The target is lysyl-tRNA synthetase from Rhodococcus wratislaviensis, possibly just one domain of it: MPKQTIVQYLDDLDGAELPDTTEPVLLGYEGTTYKLYLSDANQKKLATAVEKFIKDAETVSPAPARAGAVGSKSDAQNLVEQKGHTFAEVKKWALDKGTFKTAKGEPISDTAPRLSSEVWEQFADEHNL

The starting design is a 63-residue minibinder: GPYEDALPILDIARMIVANVKKTKSQFQKRKGLILFNIFEHLIKYAPDALRELRDLRRIVENA

Structure prediction before any mutation:
């Protein structure tokens, strides 16, 4: 009988077992993005605990209603660029990968002036940022 | 006040201490210390809470 190694996620606050489908919470600090694996309850606990302290920060609160604002950057883009990767590098990677589409389902143009947050997030994940 | 605002952060810090002591995992210890760095920055203007947080951090570092 072949042996299988099963990857088990443990909650990063209390060590509780998590489903193997658990998606990480991303935490950016000092230019690095960390993956945290948290139960729903512990995600809320952490968010509530820090809420009072982050209200006064210049926020990168996702505000899609600021649509069309040139120069708005996601946390993932800021992290990737702070690690020394350029916009041109990430765009080339995204074009070569070929899996990314615009909101209308069209391929990304090689002249696109911006990349979606999904592109930056997947770049960060594949490069362990 | 500032101390009371930090109490939820101290609660989470105690959870991290308990987890690192229980698991003895260097991976969990490393993640916990990152969270302690963030928490110290957030509560740096609440000196009594910051002192308590630093005491908890030492327990993790020595675990």
């Amino acid at each position: 009988m072949p042996k299988q190694t099963i990857v088990q996620y443990l909650d990063d606050l209390d060590g509780a077992e998590l489903p193997d489908t658990t998606e990480p919470v991303l935490l950016g600090y000092e230019g690095t993005t960390y993956k945290l694996y948290l139960s729903d309850a512990n995600q809320k606990k952490l968010a509530t605990a820090v809420e009072k302290f982050i209200k006064d920060a210049e926020t990168v609160s996702p505000a899609p209603a600021r649509a069309g604002a040139v120069g708005s950057k996601s946390d993932a883009q800021n992290l990737v660029e702070q690690k020394g990767h350029t916009f041109a590098e990430v765009k080339k990677w995204a074009l070569d990968k070929g899996t990314f589409k615009t909101a209308k389902g069209e391929p990304i143009s090689d002249t696109a002036p911006r990349l979606s947050s999904e592109v930056w997030e997947q770049f960060a994940d594949e490069h362990n940022l | 006040g500032p101390y009371e605002d930090a109490l939820p952060i101290l609660d989470i810090a105690r959870m991290i201490v308990a987890n690192v002591k229980k698991t003895k995992s260097q991976f969990q210890k490393r993640k916990g210390l990152i969270l302690f760095n963030i928490f110290e920055h957030l509560i740096k203007y609440a000196p009594d809470a910051l002192r308590e947080l630093r005491d908890l951090r030492r327990i993790v570092e020595n675990a």

The site combines a hydrophobic surface, including target Leu13, Leu27, Leu46, Val50 and Phe53, with charged residues such as Asp12, Asp14 and Lys52. The binder lays its first two helices against it. All structures and binding outcomes here are computed, not measured. Each candidate modifies the reference, the best design so far, and is compared with it.

## Candidate 1

What is your call on Pro8Ala: keep, cut, or indifferent?

Prediction: Indifferent; modelled binding is flat. In the binder's first helix, proline and alanine both rest against target Ala49, so this contact apparently does not need the proline ring. The starting design remains the reference.

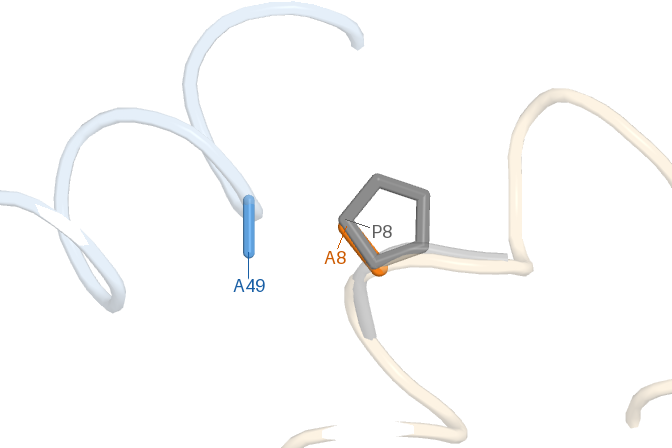
Pro8Ala beside target Ala49, with the old side chain gray, the new one orange and the target's residues blue. Throughout, dashed lines are the polar contacts of just the one model drawn; the discussion ignores those that don't recur across predictions.

## Candidate 2

How does Ile38Tyr affect binding?

Prediction: Neutral. On the second helix, tyrosine meets target Leu27 and Tyr29 just as isoleucine does. The backbone of binder Asn37 gains a hydrogen bond to target Tyr29, without evident benefit. Ile38 stays.

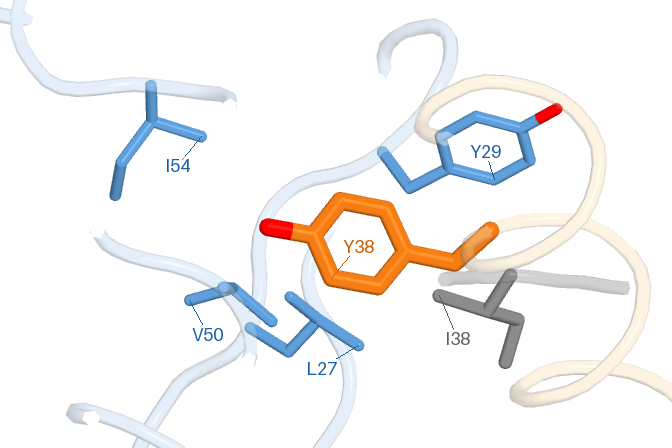
Ile38Tyr with target Leu27, Tyr29, Val50 and Ile54.

## Candidate 3

Does Ile12Asp make a better binder, a worse one, or an equivalent?

Prediction: A far worse binder. Ile12, on the first helix, nestles against target Leu13, Lys45 and Leu46. With aspartate, the binder cannot be placed reliably, probably because burying a charge between leucines is costly. The change is dropped.

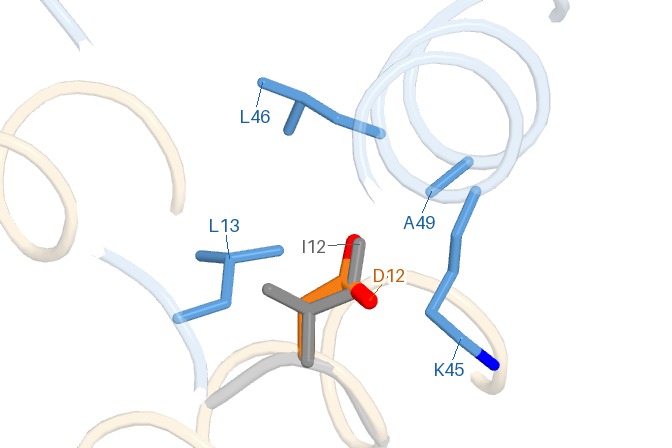
Ile12Asp overlaid on the reference pose, with target Leu13, Lys45, Leu46 and Ala49.

## Candidate 4

Should Ile38Met go forward into affinity maturation?

Prediction: Optional; computed binding seems unaffected. Methionine keeps the contacts with target Leu27 and Tyr29, and the backbone hydrogen bond from binder Asn37 appears again. The position seems to accept hydrophobic side chains of different shapes. The reference keeps Ile38.

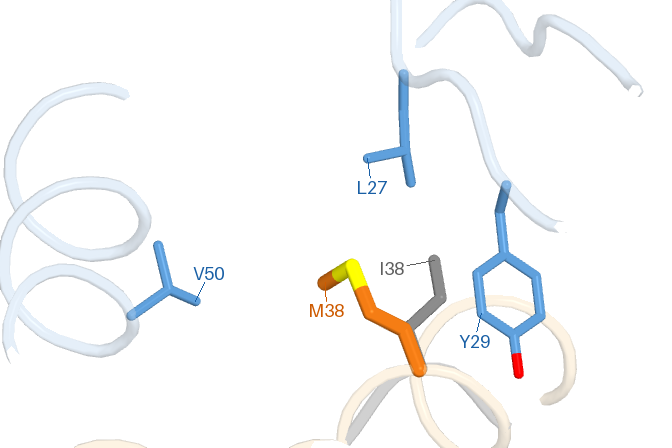
Ile38Met with target Leu27, Tyr29 and Val50.

## Candidate 5

Keep, cut, or indifferent: where does Gln28Phe fall?

Prediction: Keep; predicted binding improves. Gln28, on the second helix, only grazes the target loop at Leu10, Asp11 and Asp12. Phenylalanine settles against Leu10, Asp12 and Gly15 of that loop, and its broad ring plausibly buries more nonpolar surface. This becomes the reference.

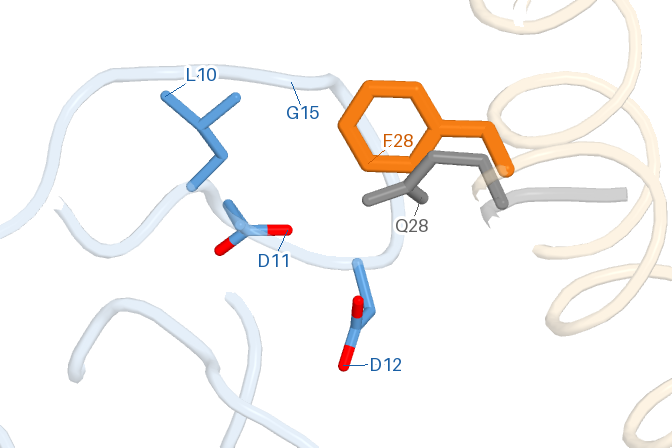
Gln28Phe with target Leu10, Asp11, Asp12 and Gly15.

## Candidate 6

What is the effect of Ile12Val on binding?

Prediction: Neutral. Valine, one carbon smaller, still touches target Leu13 and Lys45 but no longer reaches Leu46. Set beside the aspartate result, this suggests that nonpolar character matters more here than exact size. Ile12 stays.

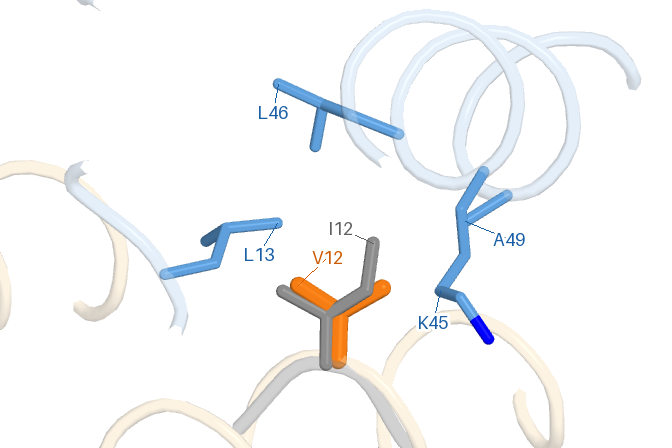
Ile12Val with target Leu13, Lys45, Leu46 and Ala49.

## Candidate 7

How would you rate Leu35Ile/Phe39Arg: better, worse, or equivalent?

Prediction: A much worse binder. In the reference, these second-helix residues lie against target Leu36 and Leu46, respectively. The candidate has no dependable pose from which to read contacts. A charged arginine facing a leucine is a plausible cause, but the two changes are not tested separately. Neither is kept.

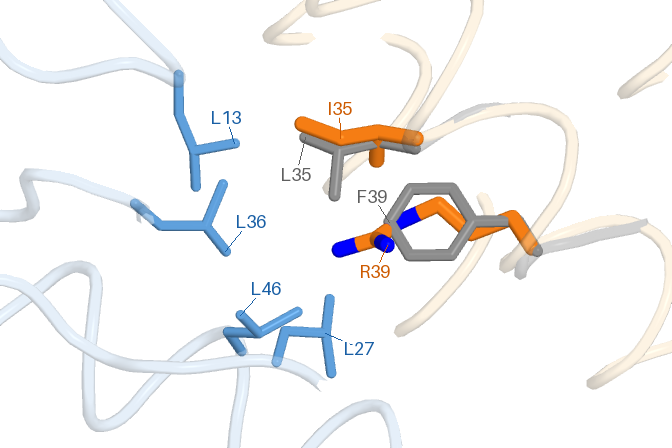
Leu35Ile/Phe39Arg overlaid on the reference pose, with target Leu13, Leu27, Leu36 and Leu46.

## Candidate 8

Does Glu4Ala belong in an affinity-maturation round?

Prediction: Optional; modelled binding seems unchanged. Near the start of the first helix, neither side chain makes lasting contact with the target, which probably explains why removing the charge matters little. The reference stands.

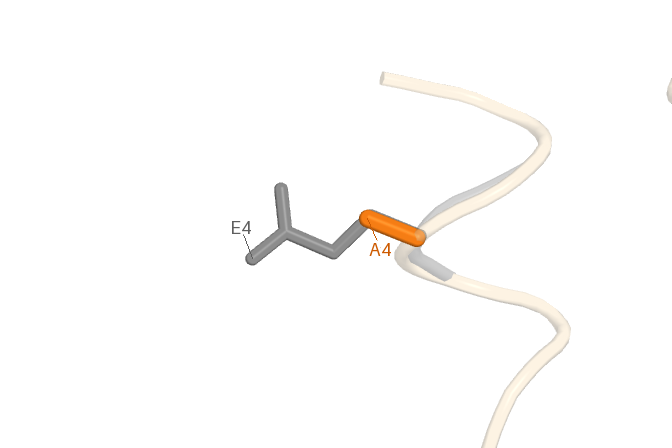
Glu4Ala, with no target residue near enough to draw.

## Candidate 9

Would you keep Lys31Leu, cut it, or be indifferent?

Prediction: Indifferent; computed binding holds level. Lys31, on the second helix, forms a salt bridge with target Asp12 and a hydrogen bond to the backbone of target Lys35. Leucine gives up both while still touching target Asp12 and Leu36, and binder Met15 loses contact with target Leu13. Those polar bonds may bring little net gain, since water competes for the same groups. Lys31 stays.

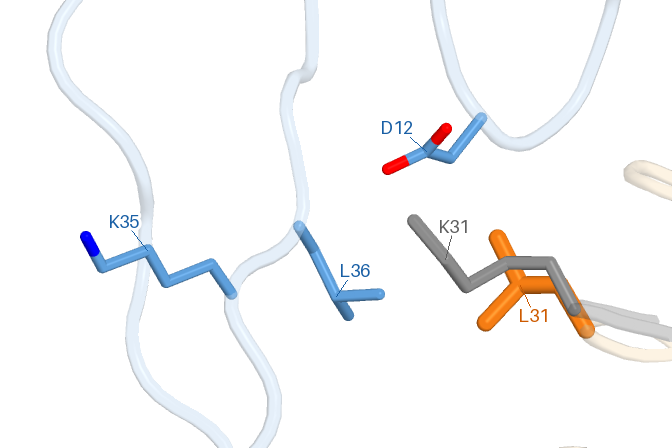
Lys31Leu with target Asp12, Lys35 and Leu36.

## Candidate 10

Which word describes the effect of Leu35Tyr on binding?

Prediction: Positive. Leucine contacts target Leu36; tyrosine keeps that contact, extends to target Asp12 and Leu13, and hydrogen-bonds to Asp12. A ring tipped with a hydroxyl seems suited to this meeting of leucines and an acid. Elsewhere, binder Asn19 reaches target Leu13 and the binder's Asn37 backbone bonds to target Tyr29, though binder Phe28 leaves Asp12. This is the new reference.

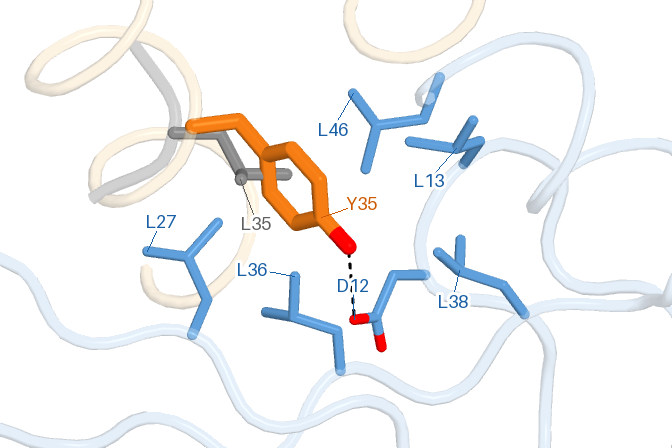
Leu35Tyr with target Asp12, Leu13, Leu36 and neighbouring leucines.

## Candidate 11

Is the Gly1Ser/Phe27Ser binder better, worse, or equivalent?

Prediction: A better binder. Neither position 1, in the terminal loop, nor position 27, on the second helix, steadily touches the target before or after. The contacts do not explain the gain, and neither change can be credited alone. Both enter the reference.

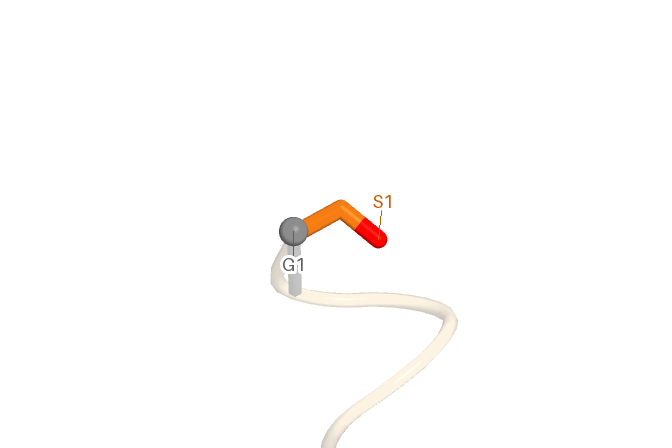
Gly1Ser, with no target residue near enough to draw.

## Candidate 12

Should affinity maturation take up Ile38Glu?

Prediction: No; it seems to undermine modelled binding. Glutamate still lies against target Leu27 and Tyr29, but a charge probably suits them less than isoleucine, methionine or tyrosine does. Binder Arg30 picks up contacts outside the site, with target Ala76, Leu79 and the Glu121 backbone, yet these do not rescue the candidate. Ile38 stays.

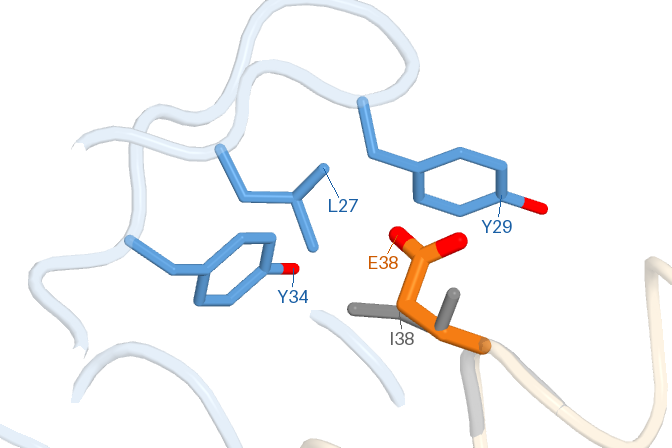
Ile38Glu with target Leu27, Tyr29 and Tyr34, the reference binder overlaid on the new pose.

## Candidate 13

What is your verdict on Tyr35His: keep, cut, or indifferent?

Prediction: Cut; predicted binding worsens. Histidine retains target Leu13 and Leu36 but loses both the packing and the hydrogen bond with target Asp12, perhaps because it is too short. Binder Lys31 also loses its bond to the target backbone, among other shifts along the loop. Tyr35 stays.

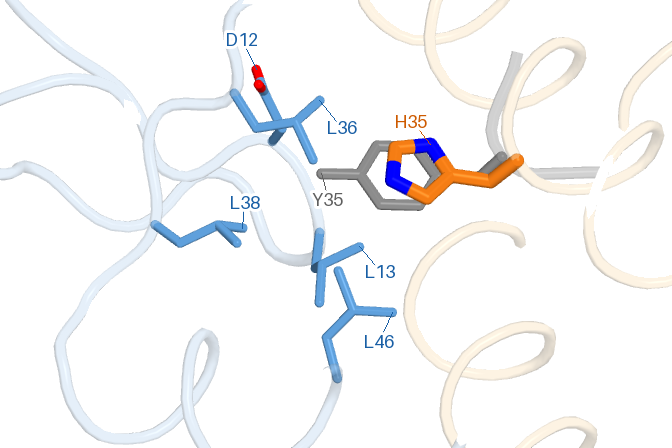
Tyr35His with target Asp12, Leu13, Leu36, Leu38 and Leu46.

## Candidate 14

What is the effect of Asn19Tyr on binding?

Prediction: Negative. Asn19, on the first helix, sits against target Leu13 and Asp14. Tyrosine keeps Asp14 but trades Leu13 for Gly15, while binder Phe28 regains target Asp12. The larger side chain may fit this loop less comfortably. The reference is unchanged.

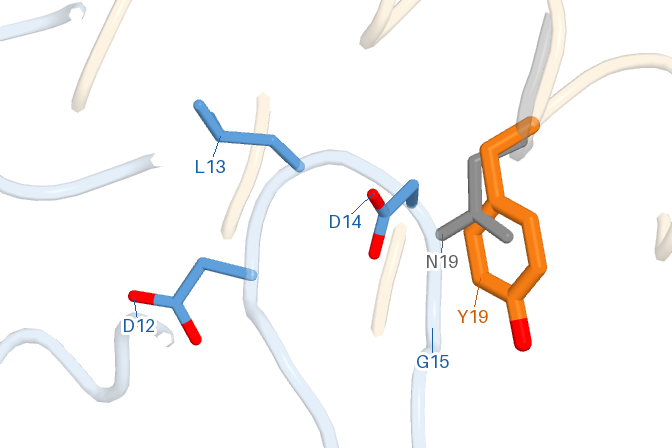
Asn19Tyr with target Asp12, Leu13, Asp14 and Gly15.

## Candidate 15

Better, worse, or equivalent: how does Phe28Tyr/Phe39Ser compare?

Prediction: A far worse binder. Tyr28 exchanges target Leu10 and Gly15 for contact with Asp12 and a hydrogen bond to the Asp11 backbone, while Ser39 lets go of target Leu46. Binder Lys31 and Tyr35 also lose their hydrogen bonds to the target. Lost hydrophobic packing, disturbed loop contacts or both could be responsible. Both changes are dropped.

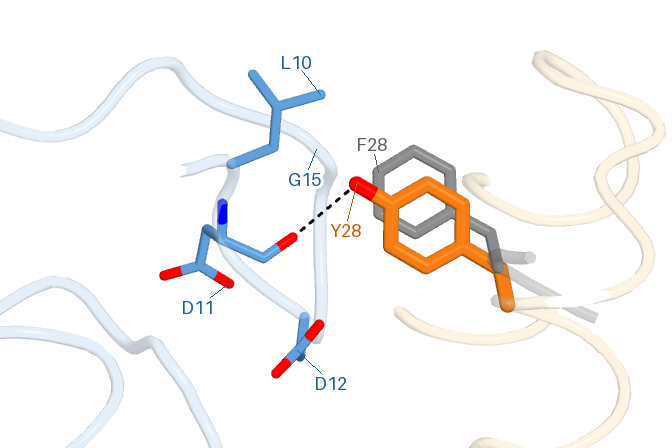
Phe28Tyr with target Leu10, Asp11, Asp12 and Gly15.

## Candidate 16

Is Asn19Arg one to carry into affinity maturation?

Prediction: No; it seems to weaken computed binding greatly. Arginine hydrogen-bonds to the backbone of target Asp11 and Asp12 and touches Asp12, Asp14 and Gly15, but forms no salt bridge with this acidic loop. Like tyrosine here, it gives up target Leu13, and binder Phe28 loses target Gly15. Crowding may outweigh the added bonds. Asn19 stays.

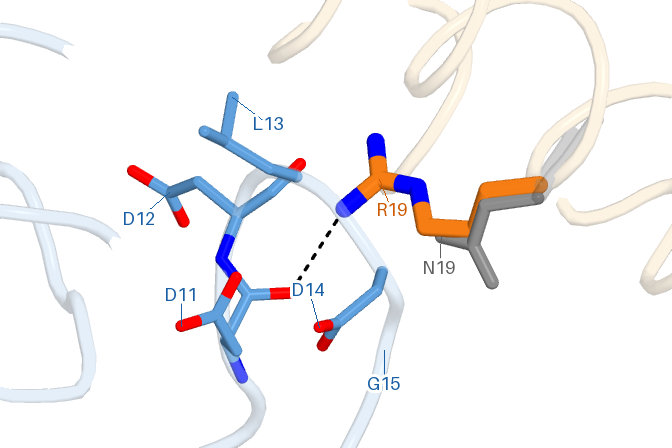
Asn19Arg with the target loop from Asp11 to Gly15.

## What the predictions favor

The best design is candidate 11, which carries Gly1Ser/Phe27Ser/Gln28Phe/Leu35Tyr and is predicted to bind far better than the start, with a confidently modelled interface: SPYEDALPILDIARMIVANVKKTKSQSFKRKGLIYFNIFEHLIKYAPDALRELRDLRRIVENA

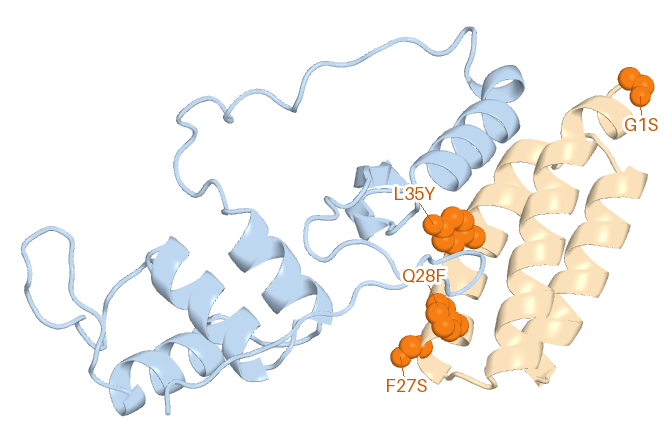
The final complex, with the target pale blue, the binder pale orange and side chains that differ from the start as orange spheres.

Along the target's acidic loop, the predictions favor phenylalanine at binder position 28, against target Leu10 and Gly15, and tyrosine at 35, spanning target Leu13, Leu36 and Asp12. Position 19 does better with compact asparagine than with tyrosine or arginine, while the salt bridge from position 31 appears dispensable. Serines at 1 and 27 are favored as a pair, for reasons the contacts leave open.

Over the hydrophobic surface, the predictions favor isoleucine or valine at binder position 12 and isoleucine, methionine or tyrosine at 38. Keeping binder Phe39 against target Leu46 looks prudent, although it is only ever replaced alongside another change. They argue against acidic residues at 12 and 38, histidine in place of Tyr35, and bulky side chains at 19, even one whose charge complements the loop.